A binder for this site must grip exposed aromatic and aliphatic side chains while accommodating the charged residues and open loop backbone around them. The target is a ribosomal protein L7/L12 C-terminal domain-containing protein from the PVC group, possibly a single domain of it, and the binder is a helical minibinder of 89 residues. Nothing here was measured: all structures and effects on binding are computational predictions.

Target sequence: MKPAYCWLCGRDFRSEWRHAQSGGELVRFRDYKQLPDDAVGHPPGLEWFCREHAAAARVLSHLDSASALVELQRQFGSFPKVIEPSLIHDPSLWVVEVGPQRSRVLAVIQQATGRTATDALVLLRATPFELVRGWPASFQSWRVELESVGARVEVRYDQA

Starting design: SNDEELRRQIIDLIFYLAEKLDGDAQWDLDYMAYILSRDDMDDDDKRREMRKYIRRFRKKYSDEELDELLDELEELIEEYFDELERRRQ

In the starting model, binder helices 1 and 2 flank the target's helical Trp17, while helices 2 and 3 meet the target loop carrying Val40. Each trial is built on and compared with the reference, the best design so far.

## Trial 1: D24Y and E72D

Together, D24Y and E72D are expected to reduce affinity. In helix 2, the tyrosine lies against target Val40 and Gly41, as the aspartate did. In helix 4, Glu72 hydrogen bonds to and rests on target Trp135, whereas the shorter aspartate only grazes it. Lost reach may explain the result, but the two effects cannot be separated.

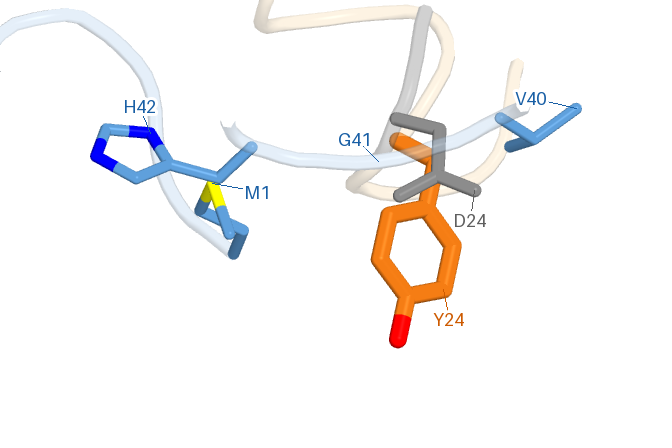
D24Y beside target Val40 and Gly41, with the old side chain gray, the new one orange and target residues blue. These views use one predicted model apiece and draw its polar contacts as dashes; the discussion ignores those that don't recur across predictions.

## Trial 2: W27Q

With W27Q, predicted affinity decreases sharply. Trp27 in helix 2 spreads its indole across target Leu26, Gly41, His42, Pro43 and Leu46. The glutamine variant cannot be placed reliably on the target, which suggests that a smaller, polar side chain cannot replace this broad nonpolar surface.

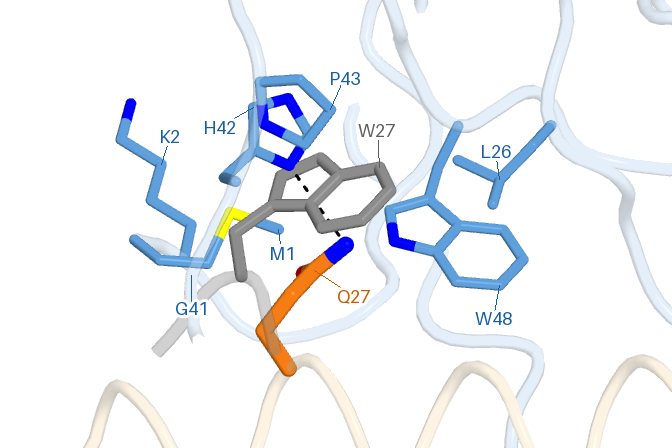
W27Q with target Leu26, Gly41, His42 and Pro43.

## Trial 3: R7I and E72A

The predicted effect of R7I with E72A is negative. In helix 1, isoleucine keeps the arginine's contact with target Ala20 but cannot donate its hydrogen bond to the target's Trp17 backbone. Ala72 gives up target Trp135, as does binder Leu13. Either loss could contribute.

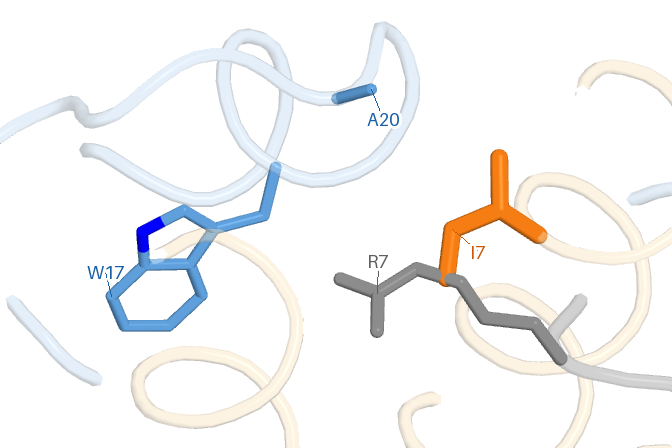
R7I next to target Trp17 and Ala20.

## Trial 4: D24L

D24L is expected to reduce affinity. Leucine retains the aspartate's contact with target Val40, reaches target Met1 and forms a backbone hydrogen bond with target Gly41. Elsewhere, binder Arg8 leaves target Arg18 and binder Asp30 leaves target Trp17. The local contacts look favorable and do not explain the decrease.

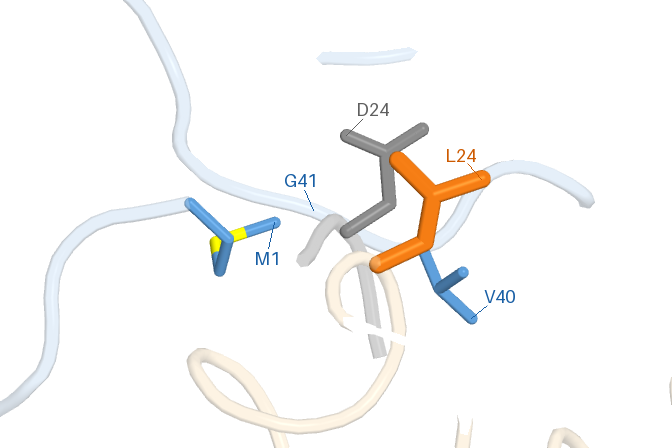
D24L among target Met1, Val40 and Gly41.

## Trial 5: F15W

Predicted affinity decreases with F15W. Phe15 in helix 1 sits against target Arg14, Trp17 and Ile88. Tryptophan keeps Arg14 and reaches target Gln159, but loses Trp17 and Ile88. The larger ring apparently fits this nonpolar recess less well.

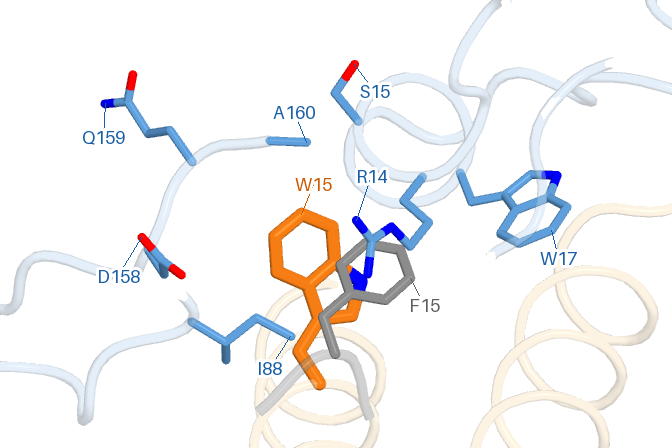
F15W with target Arg14, Trp17, Ile88 and Gln159.

## Trial 6: E72F

E72F has a negative predicted effect. Phenylalanine makes no lasting contact with the target, so the glutamate's hydrogen bond and packing with target Trp135 disappear, along with binder Leu13's contact there. Aspartate, alanine and phenylalanine all fail to hold Trp135, suggesting that both the length and the polar tip of glutamate matter in this pose.

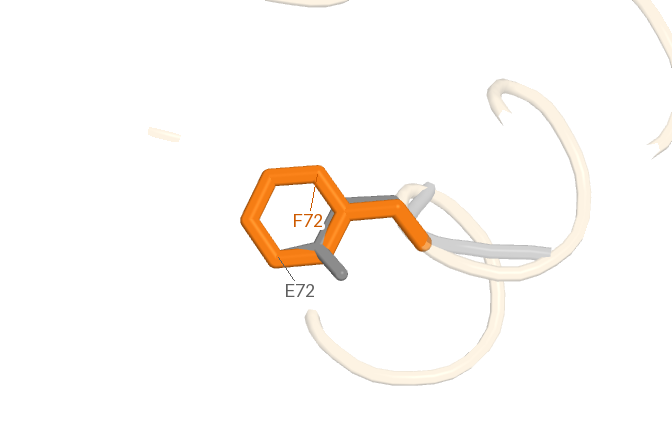
E72F, with the old binder overlaid on the new pose and no target residue near enough to draw.

## Trial 7: E19Q and Y34R

Combining E19Q and Y34R is expected to reduce affinity greatly. In the reference, Glu19 in helix 1 touches target Ile88, and Tyr34 in helix 2 lies against target Trp17 and Trp48. The variant has no dependable modelled position. Replacing an aromatic ring with a charge near target Arg14 is a plausible cause, although E19Q may contribute.

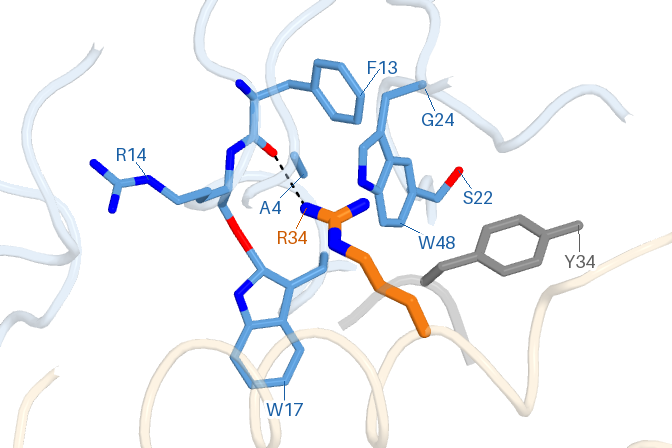
Y34R near target Arg14, Trp17 and Trp48.

## Trial 8: F15E and D28T

F15E with D28T leaves predicted affinity essentially unchanged. Glu15 trades the phenyl ring's contacts for a salt bridge with target Arg18. Thr28 in helix 2 preserves the aspartate's contact with target Val40 and hydrogen bond to the target's Gly41 backbone. Binder Tyr34 gains a hydrogen bond to the target's Leu26 backbone, so gains and losses may cancel. The reference is retained.

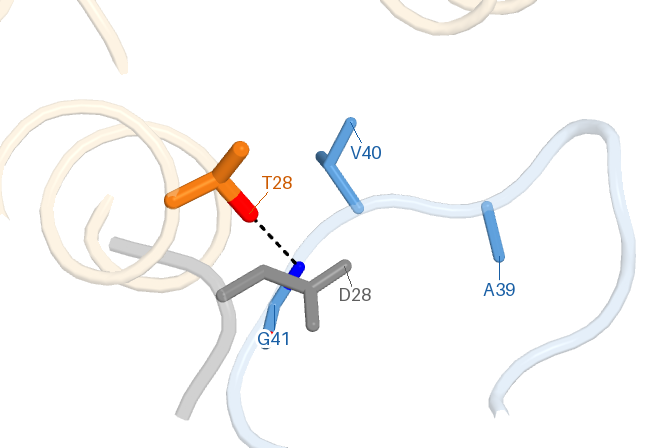
D28T alongside target Ala39, Val40 and Gly41.

## Trial 9: S37V and R56K

Predicted affinity increases substantially with S37V and R56K. In helix 2, Ser37 touches only target Trp17, while valine also covers target Ala20 and Gln21. In helix 3, lysine keeps the arginine's hydrogen bond to the target's Asp37 backbone and lies along target Asp38, Ala39 and Val40. Binder Ile11 also gains target Trp17, and binder Arg8 withdraws from the like-charged target Arg18, though binder Arg7 loses its hydrogen bond.

Closer packing at both patches probably explains the gain, which cannot be assigned to either substitution alone. This design becomes the reference.

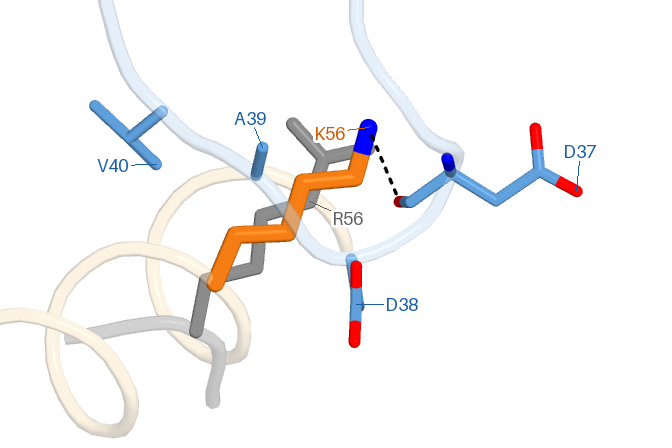
R56K along the target loop from Asp37 to Val40.

## Trial 10: I11D

I11D is expected to reduce affinity severely. Ile11 in helix 1 rests on target Trp17 and Arg18, and with aspartate the binder's placement becomes uncertain. Despite the nearby arginine, a short carboxylate seems a poor replacement, probably because it removes nonpolar surface and is costly to strip of water.

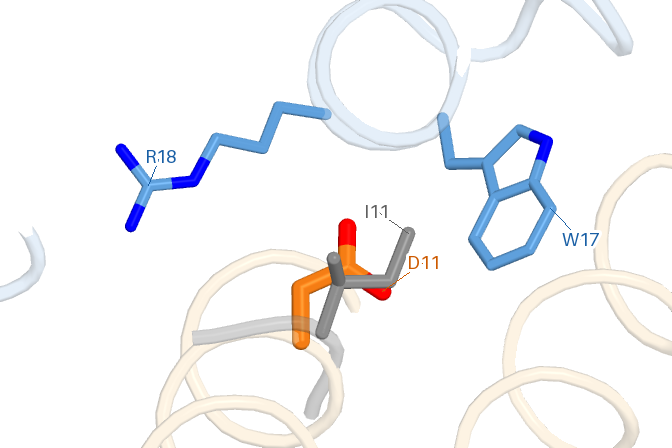
I11D overlaid on the earlier design's pose, with target Trp17 and Arg18.

## Trial 11: D28L and Y53T

The predicted effect of D28L with Y53T is strongly negative. In the current reference, Asp28 hydrogen bonds to the target's Met1 backbone, and both it and Tyr53 of helix 3 touch target Val40. Leucine keeps Val40 but loses the hydrogen bond, and threonine loses steady contact altogether. The binder shifts, pulling its Tyr31 off target Met1 and Trp48. Either substitution could loosen this end of the interface.

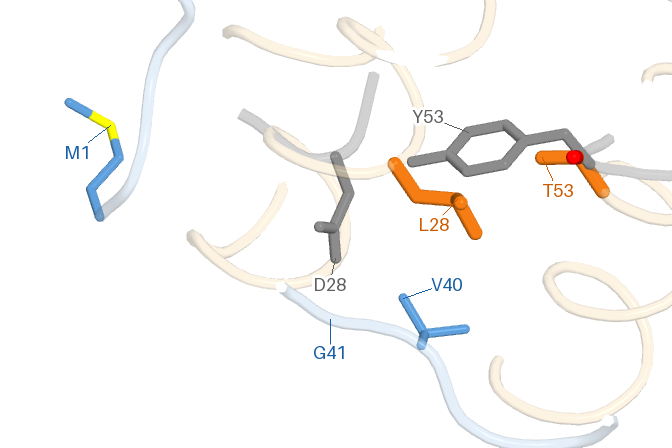
D28L and Y53T with target Met1, Val40 and Gly41.

## Trial 12: R8F and Y34F

R8F and Y34F together produce a large decrease in predicted affinity. Phe8 in helix 1 settles on target Arg18, which the arginine only brushed. Phe34 keeps the tyrosine's contacts with target Trp17 and Trp48 and adds target Leu26. However, the binder moves, separating its Asp28 and Tyr31 from target Met1 and its Trp27 from target Pro3. That displacement may outweigh the local gains, but which substitution drives it is unresolved.

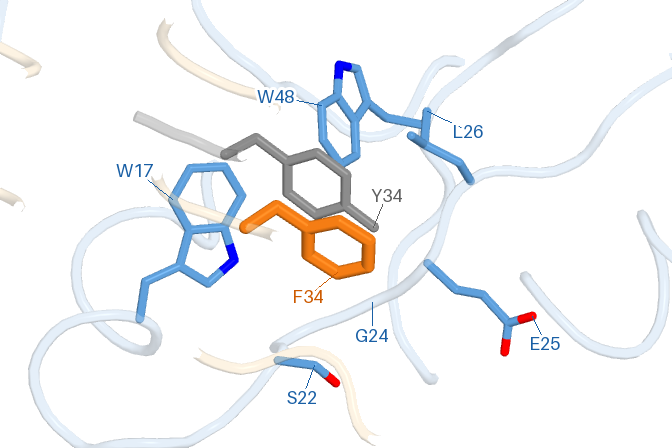
Y34F with target Trp17, Leu26 and Trp48.

## Trial 13: Y16V

Y16V is expected to reduce affinity. Tyr16 in helix 1 touches target Asp90 and Trp135, and the smaller valine keeps Trp135 while exchanging Asp90 for target Pro91. Farther away, binder Arg7 and Val37 lose target Ala20, and binder Asp39 loses its hydrogen bond to target Ser22. The effect may therefore be indirect.

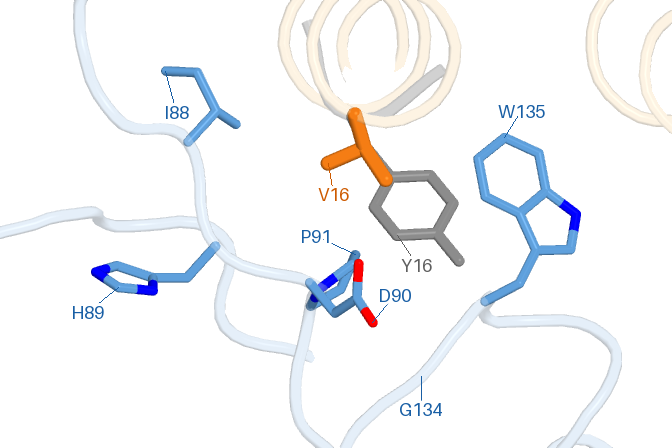
Y16V near target Asp90, Pro91 and Trp135.

## Trial 14: Q26S and Y53Q

Predicted affinity decreases markedly with Q26S and Y53Q. Position 26 in helix 2 has little contact with the target as either residue, while Gln53 loses the tyrosine's hold on target Val40. The binder again shifts and loses the hydrogen bond from its Asp28 to target Met1. Both replacements of Tyr53 thus accompany a displaced pose, which implicates the ring, although neither is tested alone.

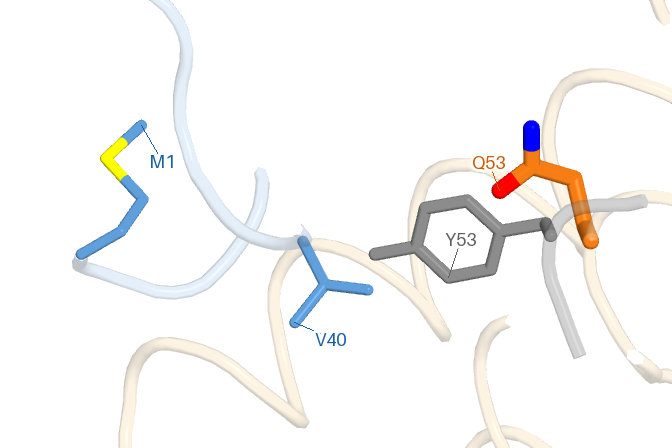
Y53Q with target Met1 and Val40.

## Trial 15: R7H

R7H is expected to enhance affinity. In the reference, Arg7 only touches target Ala20. Histidine keeps that contact and restores the hydrogen bond to the target's Trp17 backbone, while binder Val37 gains target Ser22 and binder Phe15 loses target Ile88. A compact ring may present a hydrogen bond donor more reliably than arginine, and isoleucine offered none. This variant becomes the reference.

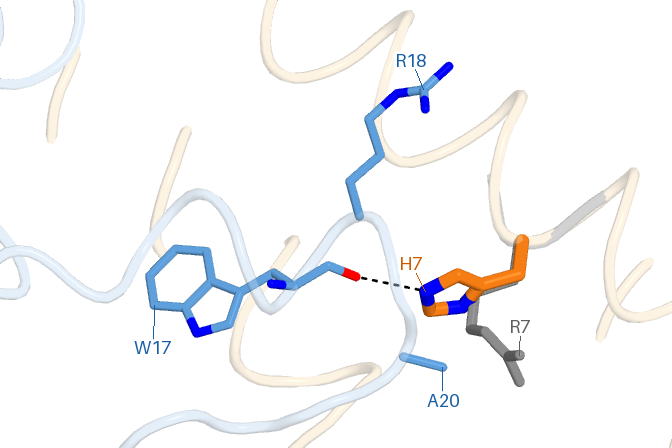
R7H with target Trp17, Arg18 and Ala20, the old binder overlaid on the new pose.

## Trial 16: F15E and F57L

F15E with F57L has a large negative predicted effect. The binder adopts a different pose, in which Glu15 only skims target Arg18 and His19, whereas Phe15 lay on target Arg14 and Trp17. In helix 3, Leu57 loses the phenylalanine's marginal contact with target Val40. Removing both rings may leave too little to fix the binder's orientation.

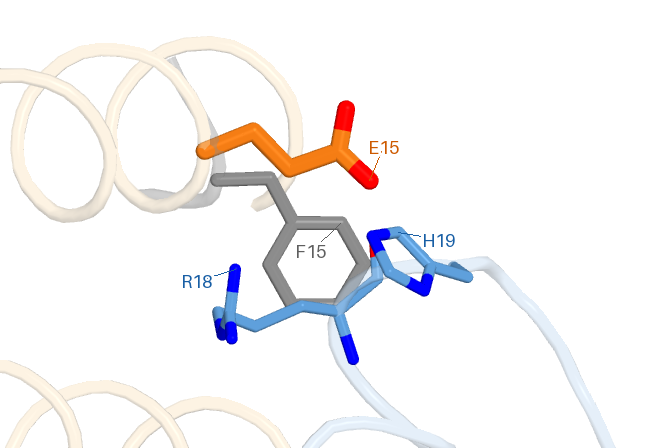
F15E near target Arg18 and His19, the old binder overlaid on the new pose.

## Trial 17: F15E

On its own, F15E decreases predicted affinity. Glutamate forms a salt bridge with target Arg18 but gives up target Arg14 and Trp17, and binder Ile11 also loses Trp17. The ion pair apparently does not repay the lost packing here, although the same substitution was tolerated alongside D28T in the starting design. The milder loss than in trial 16 suggests that F57L added a penalty there.

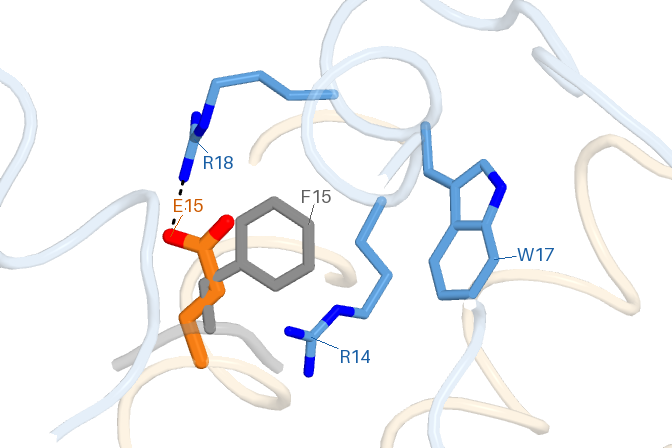
F15E with target Arg14, Trp17 and Arg18.

## Trial 18: G23A

The predicted effect of G23A is negative. Neither residue makes lasting target contact from this loop between helices 1 and 2. Nevertheless, the binder shifts, and its Trp27, Asp28 and Tyr31 lose their contacts with target Met1 or Pro3. Glycine may permit a turn geometry that alanine strains, but the contacts do not establish this.

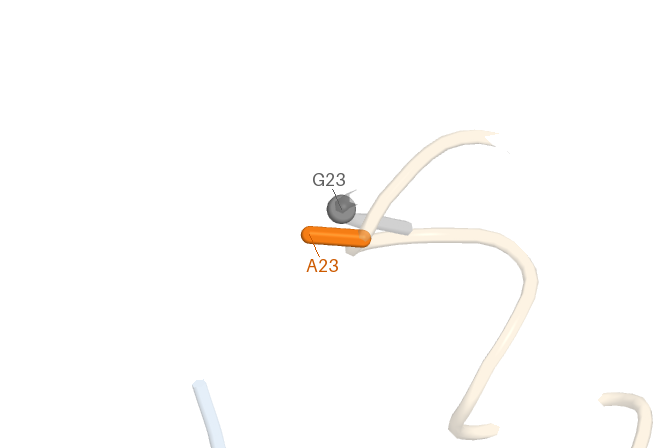
G23A, with the old binder overlaid on the new pose and no target residue within drawing range.

## Final design and site preferences

The best design is that of trial 15, carrying R7H, S37V and R56K. Its interface is modelled with confidence, and its predicted affinity is much higher than that of the starting design.

Final design: SNDEELHRQIIDLIFYLAEKLDGDAQWDLDYMAYILVRDDMDDDDKRREMRKYIRKFRKKYSDEELDELLDELEELIEEYFDELERRRQ

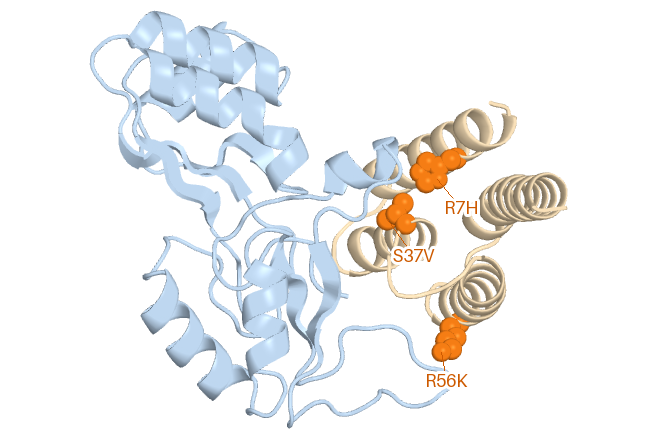
The final complex, with the target pale blue, the binder pale orange and side chains that differ from the start as orange spheres.

The predictions favor a largely nonpolar collar around target Trp17, formed by binder Ile11, Phe15, Ala33, Tyr34 and Val37. Polar groups line its edge: binder His7 hydrogen bonds to the target backbone, binder Asp12 and Asp30 pair with target Arg18 and Arg14, and binder Asp39 hydrogen bonds to target Ser22.

Around target Met1, Pro3 and Val40, the predictions favor aromatic side chains at binder positions 27, 31 and 53, with Asp28 bonding to the target's Met1 backbone. Lysines at binder positions 56 and 60 suit the Val40 loop, offering both aliphatic packing and hydrogen bonds to its backbone. The support for positions 28, 34, 37, 53 and 56 comes from paired substitutions, and positions 31 and 60 were not varied.

The predictions disfavor carboxylates at binder positions 11 and 15 in the improved designs, a larger ring at 15, and loss of the aromatic side chains at 16 and 27. They also favor leaving binder Gly23, Asp24 and Glu72 in place. Added hydrophobic contact is not sufficient in these models, and local gains bring no predicted benefit when the binder slips away from the target's N-terminus.